# Designing a minibinder for a DUF1871 family protein

The target is a DUF1871 family protein from Sphingomonadaceae.

Target sequence: MTELDAIKMLLWKEWDPIGVNDDPNASGEYDAYAEQLYGMLSRGADDDELARHLSWCVTALIGLGADDAHSSSIARKAVAIHLCHARK

Starting binder sequence: MKNSKKSKKLKKEIVKENFPKWLKTMQRFYNNNKGGKEVAYKVGRKLVKKRAKQLGLEEDDVKELIKELIKRFDKLIASQ

Predicted starting complex, target first:
Amino acid sequence: MTELDAIKMLLWKEWDPIGVNDDPNASGEYDAYAEQLYGMLSRGADDDELARHLSWCVTALIGLGADDAHSSSIARKAVAIHLCHARK
Amino acid sequence: MKNSKKSKKLKKEIVKENFPKWLKTMQRFYNNNKGGKEVAYKVGRKLVKKRAKQLGLEEDDVKELIKELIKRFDKLIASQ
Repeated sequence: MTELDAIKMLLWKEWDPIGVNDDPNASGEYDAYAEQLYGMLSRGADDDELARHLSWCVTALIGLGADDAHSSSIARKAVAIHLCHARK
Repeated sequence: MKNSKKSKKLKKEIVKENFPKWLKTMQRFYNNNKGGKEVAYKVGRKLVKKRAKQLGLEEDDVKELIKELIKRFDKLIASQ
């Protein structure tokens, strides 16, 4: 499983701000967000920066109120994925 | 306690600020060959319910917002 695929899985299974992960027809909905996080991690972004970006996506792009604690939880998991893949 | 003036303001803000983003999302699901119109409606209802819960809106307000969002979505896709 590639790092990007793992980040896609994380956002689909655990982030899911709209609540559509019970519908397989929606499976690609968060892929663009995963690509953004992957690029940020590749540039050395930390979990605080990722969390702020996720909260911004929820408010600015999706149109829901952000949950900063949830954004932080997802961001920390994305950093852990990145560190795991860097350690081959 | 249900304050109809506060509820009216919140509903107007949702229509002004959130509906444009939600209609784009619903359109994306509609254009997905696997999702179609039914999935787009389901997504729209989820967005209204989630935002209404965050703002403490009552069930009647939720029903009204869903009806208006779907009406606008139907108009949007009919103009294609």

Every structure and every effect on binding described here is predicted by computation, not measured.

1. What do K12E and K34P do to the starting binder? The score is essentially unchanged, so the starting design remains the template, the best design so far and the basis of the next mutant. Binder position 12, in helix 1, makes no lasting target contact as lysine or glutamate. Loop position 34 only grazes target N25 with either side chain.

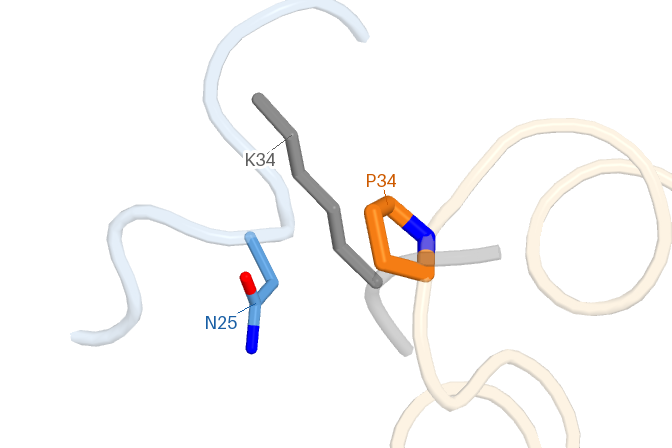
K34P near target N25, with the old side chain in gray, the new one in orange and the target in blue. In every panel, a dashed line is a polar contact in that particular model; the description keeps to bonds found in a majority of the models.

2. How does the binder fare with W22L and V62E? It underperforms in silico, and the template stays. In helix 1, binder W22 hydrogen-bonds to the backbone of target I62 and G63, whereas leucine, lacking a side-chain donor, only rests against G63. Binder K21 also loses its bond to the target T59 backbone. Position 62, in binder helix 3, makes no steady contact, so the lost bonds are the likelier cause.

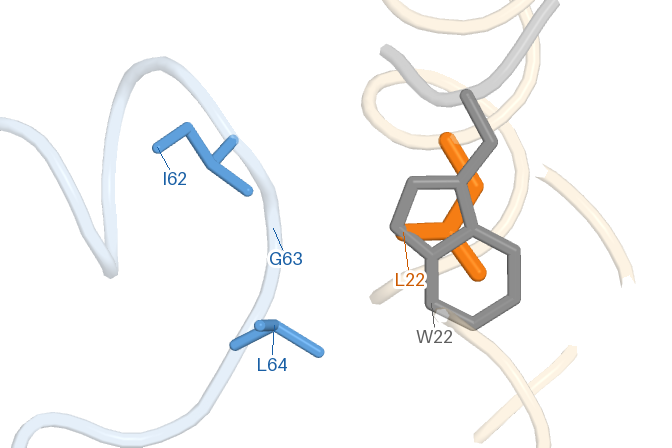
W22L beside target I62, G63 and L64.

3. What about W22Q together with K34P? This mutant outperforms the template in silico and replaces it. Binder Q22 both hydrogen-bonds to the target G63 backbone and packs against that residue. Binder T25 gains bonds to the backbone of target L61 and I62, and binder F29 reaches target I18, although the bond from binder K21 to target T59 goes. P34 has no steady contact and appeared in the neutral first mutant, which points to glutamine, a smaller donor than tryptophan, as the useful change.

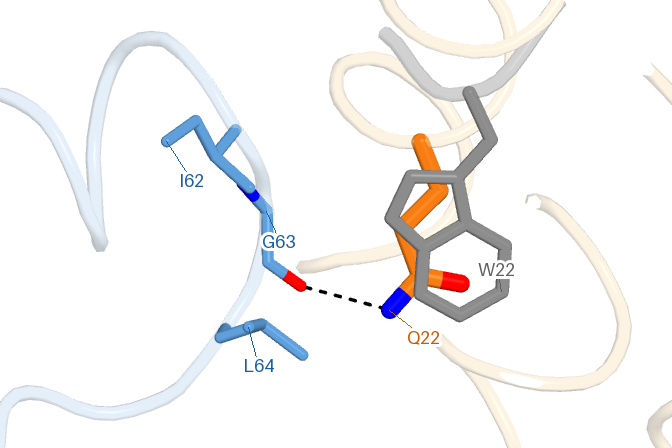
W22Q beside target I62, G63 and L64.

4. What follows from N18F and K50I? The modelled interaction gets weaker, and neither is kept. In binder helix 1, F18 lies against target G63 and L64, which asparagine only brushed. In helix 2, I50 packs against target I18 and L64 but gives up lysine's hydrogen bond to the target P17 backbone. Added nonpolar contact may not repay that loss, though the two mutations are not tested apart.

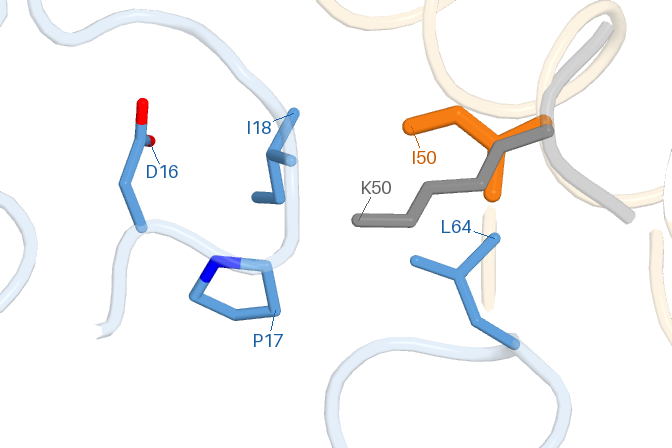
K50I with target D16, P17, I18 and L64.

5. How do K50V and Q54T, both in helix 2, compare with the template? The mutant is far inferior by the score and is dropped. Binder V50 still touches target L64 but loses the bond to target P17. Binder Q54 had packed against target G65 and bonded to its backbone, while threonine makes no steady contact. Both replacements are probably too short to reach these backbone groups.

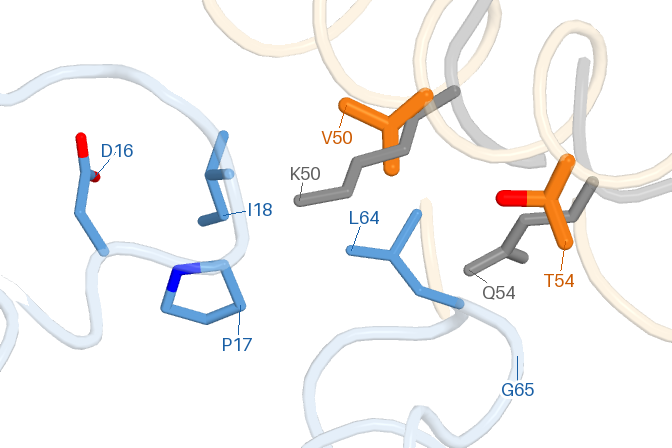
K50V and Q54T with target P17, I18, L64 and G65.

6. What is the effect of F29Y with N33L? The pair underperforms badly in silico, leaving the template in place. F29, in binder helix 1, packs against target I18, V20 and E29. Tyrosine hydrogen-bonds to E29 and touches target A26, but leaves the nonpolar I18 and V20. In the binder loop, L33 cannot keep asparagine's bond to target E29, and binder T25 loses its bond to target I62. Either mutation could be responsible.

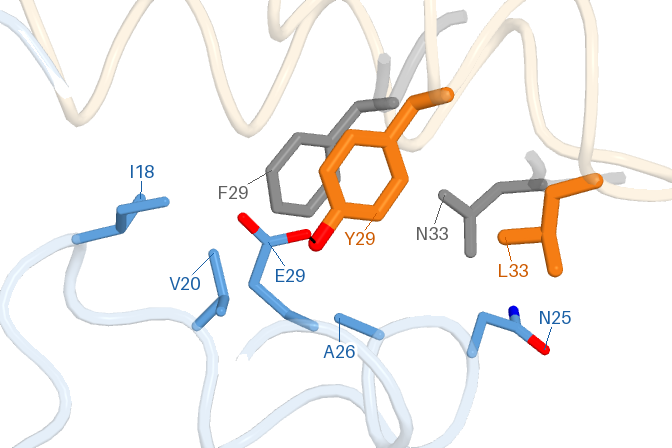
F29Y and N33L among target I18, V20, N25, A26 and E29.

7. Do K6E and F29L alter the prediction? The score stays about level, and the template is retained. Binder position 6 has no steady contact either way. L29 only skims target N25, A26 and E29, and binder T25 loses its bonds to the target backbone. New packing may compensate: binder N18, K21 and V39 meet target G63, L61 and N25, respectively.

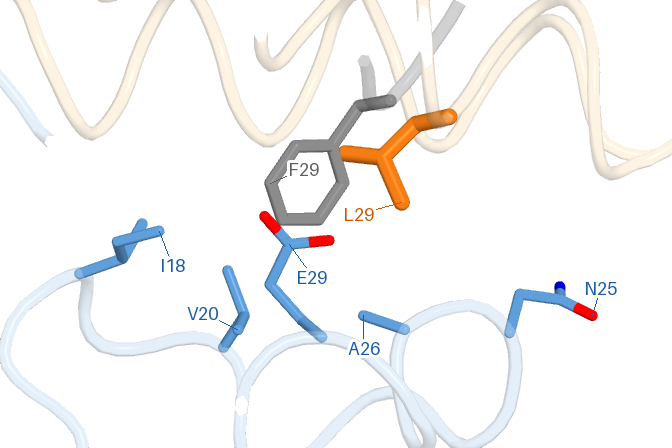
F29L among target I18, V20, N25, A26 and E29.

8. What happens when helix 2 takes K42E and K46Q? The mutant is inferior by the score and is set aside. Binder K46 bonds to the target G19 backbone and lies along G19 and V20, whereas glutamine only packs against target I18. Binder K42 grazes target D22 and D23, and glutamate loses that touch. Both the missing bond and the less favorable charge near these aspartates could contribute.

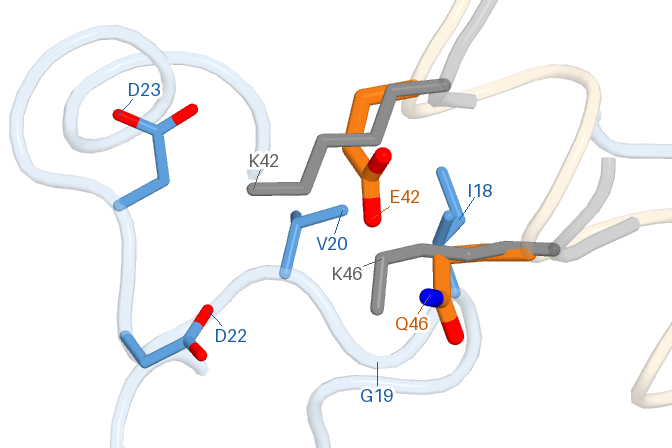
K46Q and K42E with target I18, G19, V20, D22 and D23.

9. Where do F29K and R51I lead? The modelled interaction gets much weaker, so the template stands. Binder F29 had covered target I18, V20 and E29, and R51, in helix 2, had lain against target L64 and G65. The mutant cannot be placed reliably on the target, so its contacts offer no explanation. Putting a charge beside a nonpolar patch is one possible cost, and losing arginine's reach is another.

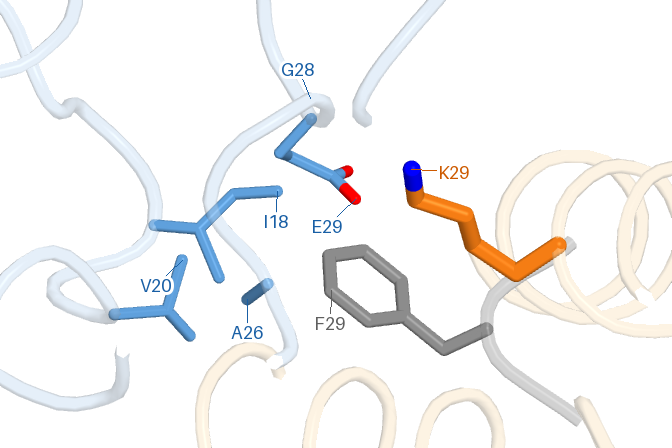
F29K with target I18, V20, A26, G28 and E29.

10. How does helix 1 respond to K21F and F29M? This mutant underperforms by a wide margin in silico and is discarded. Binder F21 touches target A60 and G63, just as lysine did. Binder M29 keeps target E29 but trades I18 and V20 for A26. Leucine also left that patch without a penalty in mutant 7, so the contacts do not readily explain so large a drop.

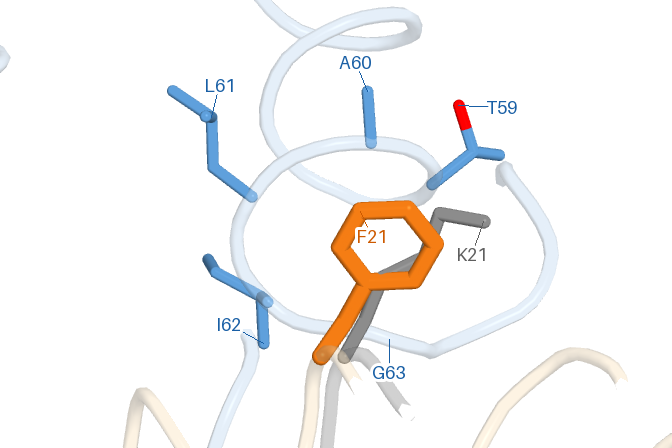
K21F beside target T59, A60, L61, I62 and G63.

11. What comes of T25F and L47F? The result is far inferior by the score, and neither mutation is carried forward. In the template, T25 in helix 1 bonds to the backbone of target L61 and I62, while L47 in helix 2 sits against target I18 and L64. No dependable arrangement emerges for the mutant. The rings may be too bulky at one or both sites.

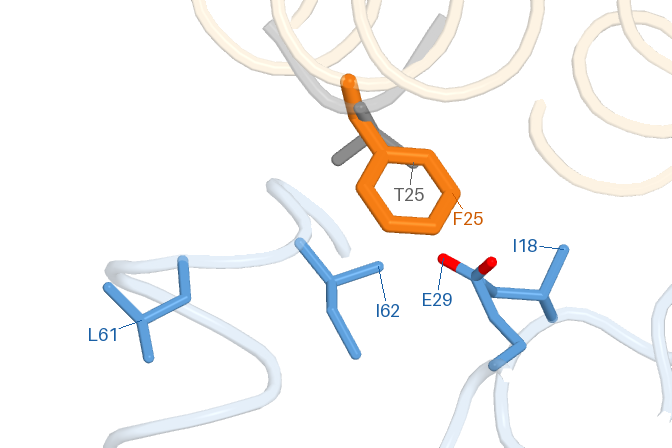
T25F with target I18, E29, L61 and I62.

12. And what of T25V with Q27L? The mutant is superior by the score and becomes the template. Valine resembles threonine in shape but has a methyl in place of the hydroxyl, and binder V25 exchanges the backbone bonds for packing against target I62. Binder N18 and K21 gain contact with target G63 and L61, respectively, while binder F29 leaves target I18. Position 27, also in helix 1, has no steady contact before or after, so a small nonpolar fit at 25 is the likelier, though unproven, cause.

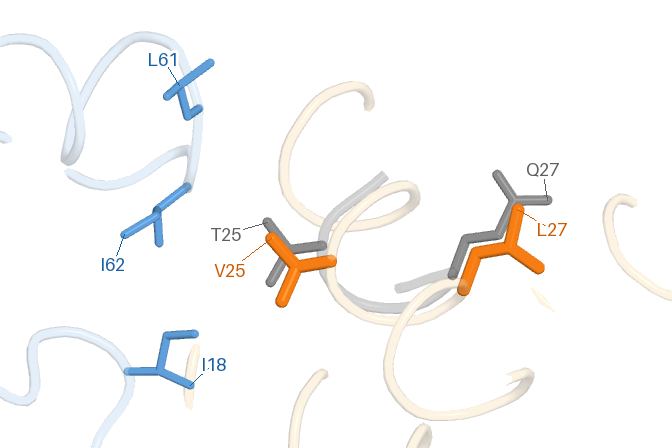
T25V and Q27L with target I18, L61 and I62.

13. How do K46R and Q54M affect the new template? They make the modelled interaction much weaker and are not adopted. Binder K46 and Q54 had bonded to the backbone of target G19 and G65, respectively, and the mutant's placement is too uncertain to assign contacts. Methionine lacks glutamine's donor group, and arginine keeps the charge but changes the shape of the tip, so either might disrupt an anchor.

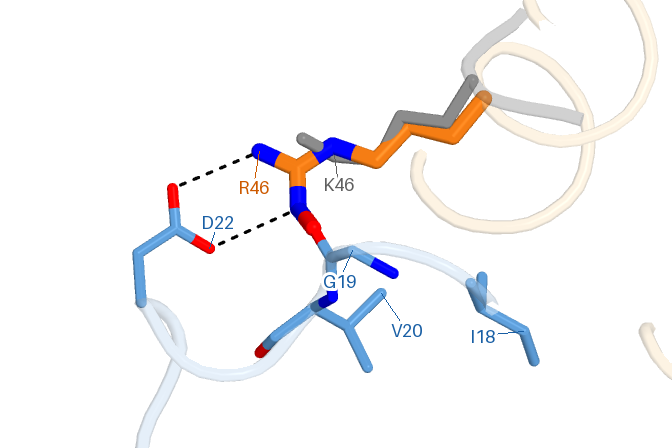
K46R near target I18, G19, V20 and D22.

14. What does F29L do when paired with N33S? The mutant roughly ties in silico, so the template is unchanged. Binder L29 keeps target E29 but loses V20, and S33 bonds to the backbone of target N25, which asparagine only brushed. Among other shifts, binder K42 gains a salt bridge to target D23, while binder V25 leaves target I62. Gains and losses appear to cancel.

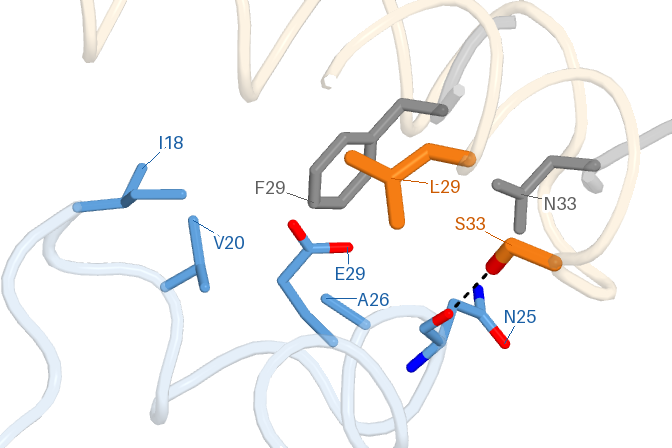
F29L and N33S among target I18, V20, N25, A26 and E29.

15. What results from Q22P and V25T? The mutant heavily underperforms the template in silico and is dropped. Binder P22 loses the bond to target G63 and merely grazes target I62. The restored T25 only skims target I18, E29 and L61, without regaining its earlier bonds. Because threonine served in earlier templates, proline, which donates no hydrogen bond and distorts helices, probably accounts for much of the fall.

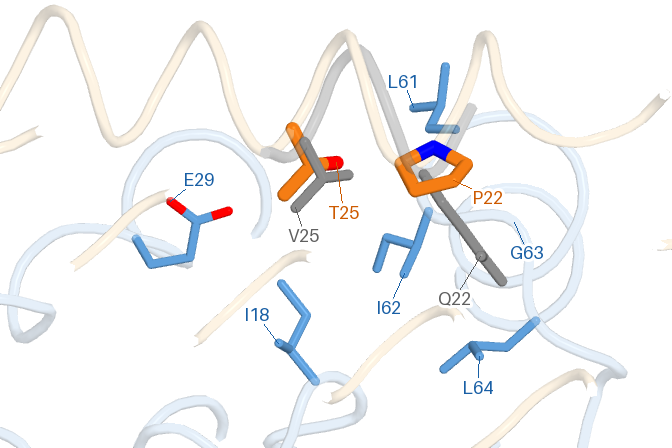
V25T and Q22P with target I18, E29, L61, I62, G63 and L64.

16. How do L47N and R51N play out? The modelled interaction gets far weaker, and the template holds. Binder N47 keeps target L64 but loses I18, while N51 swaps packing against target L64 and G65 for a bond to the G63 backbone. Binder K21 and Q22 gain bonds to the target backbone, but binder Q54 loses its own. The new polar contacts seem a poor substitute for the lost packing.

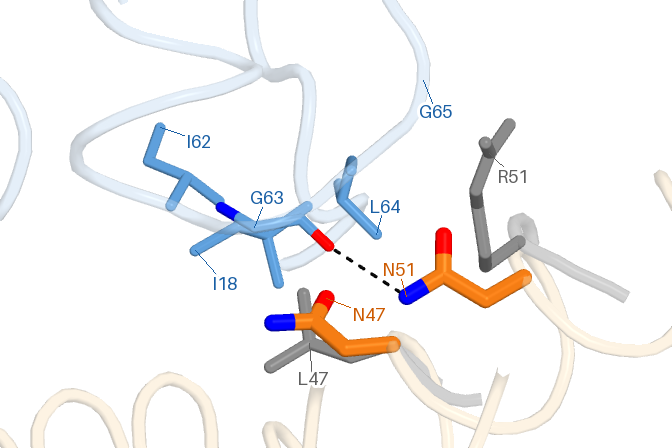
L47N and R51N with target I18, I62, G63, L64 and G65.

The best design overall is mutant 12, which carries W22Q, T25V, Q27L and K34P. It is far superior to the start by the score, and its interface is predicted with confidence.

Final binder sequence: MKNSKKSKKLKKEIVKENFPKQLKVMLRFYNNNPGGKEVAYKVGRKLVKKRAKQLGLEEDDVKELIKELIKRFDKLIASQ

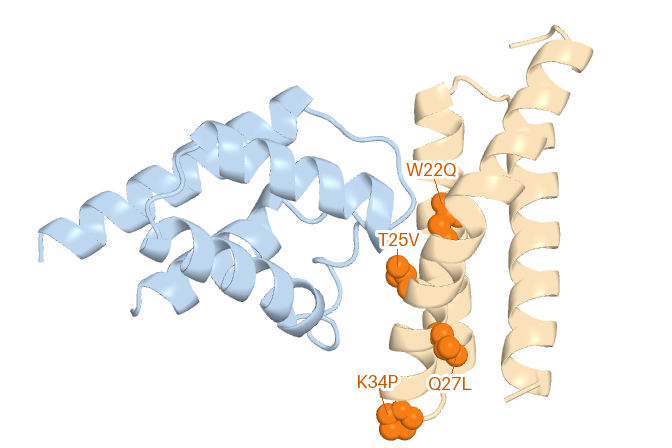
The final complex, with the target in pale blue, the binder in pale orange and the side chains that differ from the start as orange spheres.

Against this target, the predictions favor hydrogen bonds to exposed loop backbone, combined with nonpolar packing around target I18, V20, I62 and L64. Since mutations come in pairs, preferences at single positions are inferences.

In binder helix 1, the favored residues are glutamine at 22, bonding to target G63, and a compact valine at 25, against target I62. Binder K21 lies along target A60, L61 and G63, and binder R28, never mutated, forms a salt bridge with target E29. Binder position 29 suits phenylalanine, against target V20 and E29, and appears to tolerate leucine.

In binder helix 2, the predictions favor the long donors K46, K50 and Q54, which reach the backbone of target G19, P17 and G65, respectively. Between them, binder L47 supplies a medium-sized nonpolar side chain for target I18 and L64, and binder R51 extends along target L64 and G65.

The predictions argue against shortening or replacing those donors, against leucine or proline at binder position 22, and against short side chains at 51. They also disfavor the mutants with phenylalanine at 18, 21, 25 or 47, asparagine at 47, or tyrosine, lysine or methionine at 29.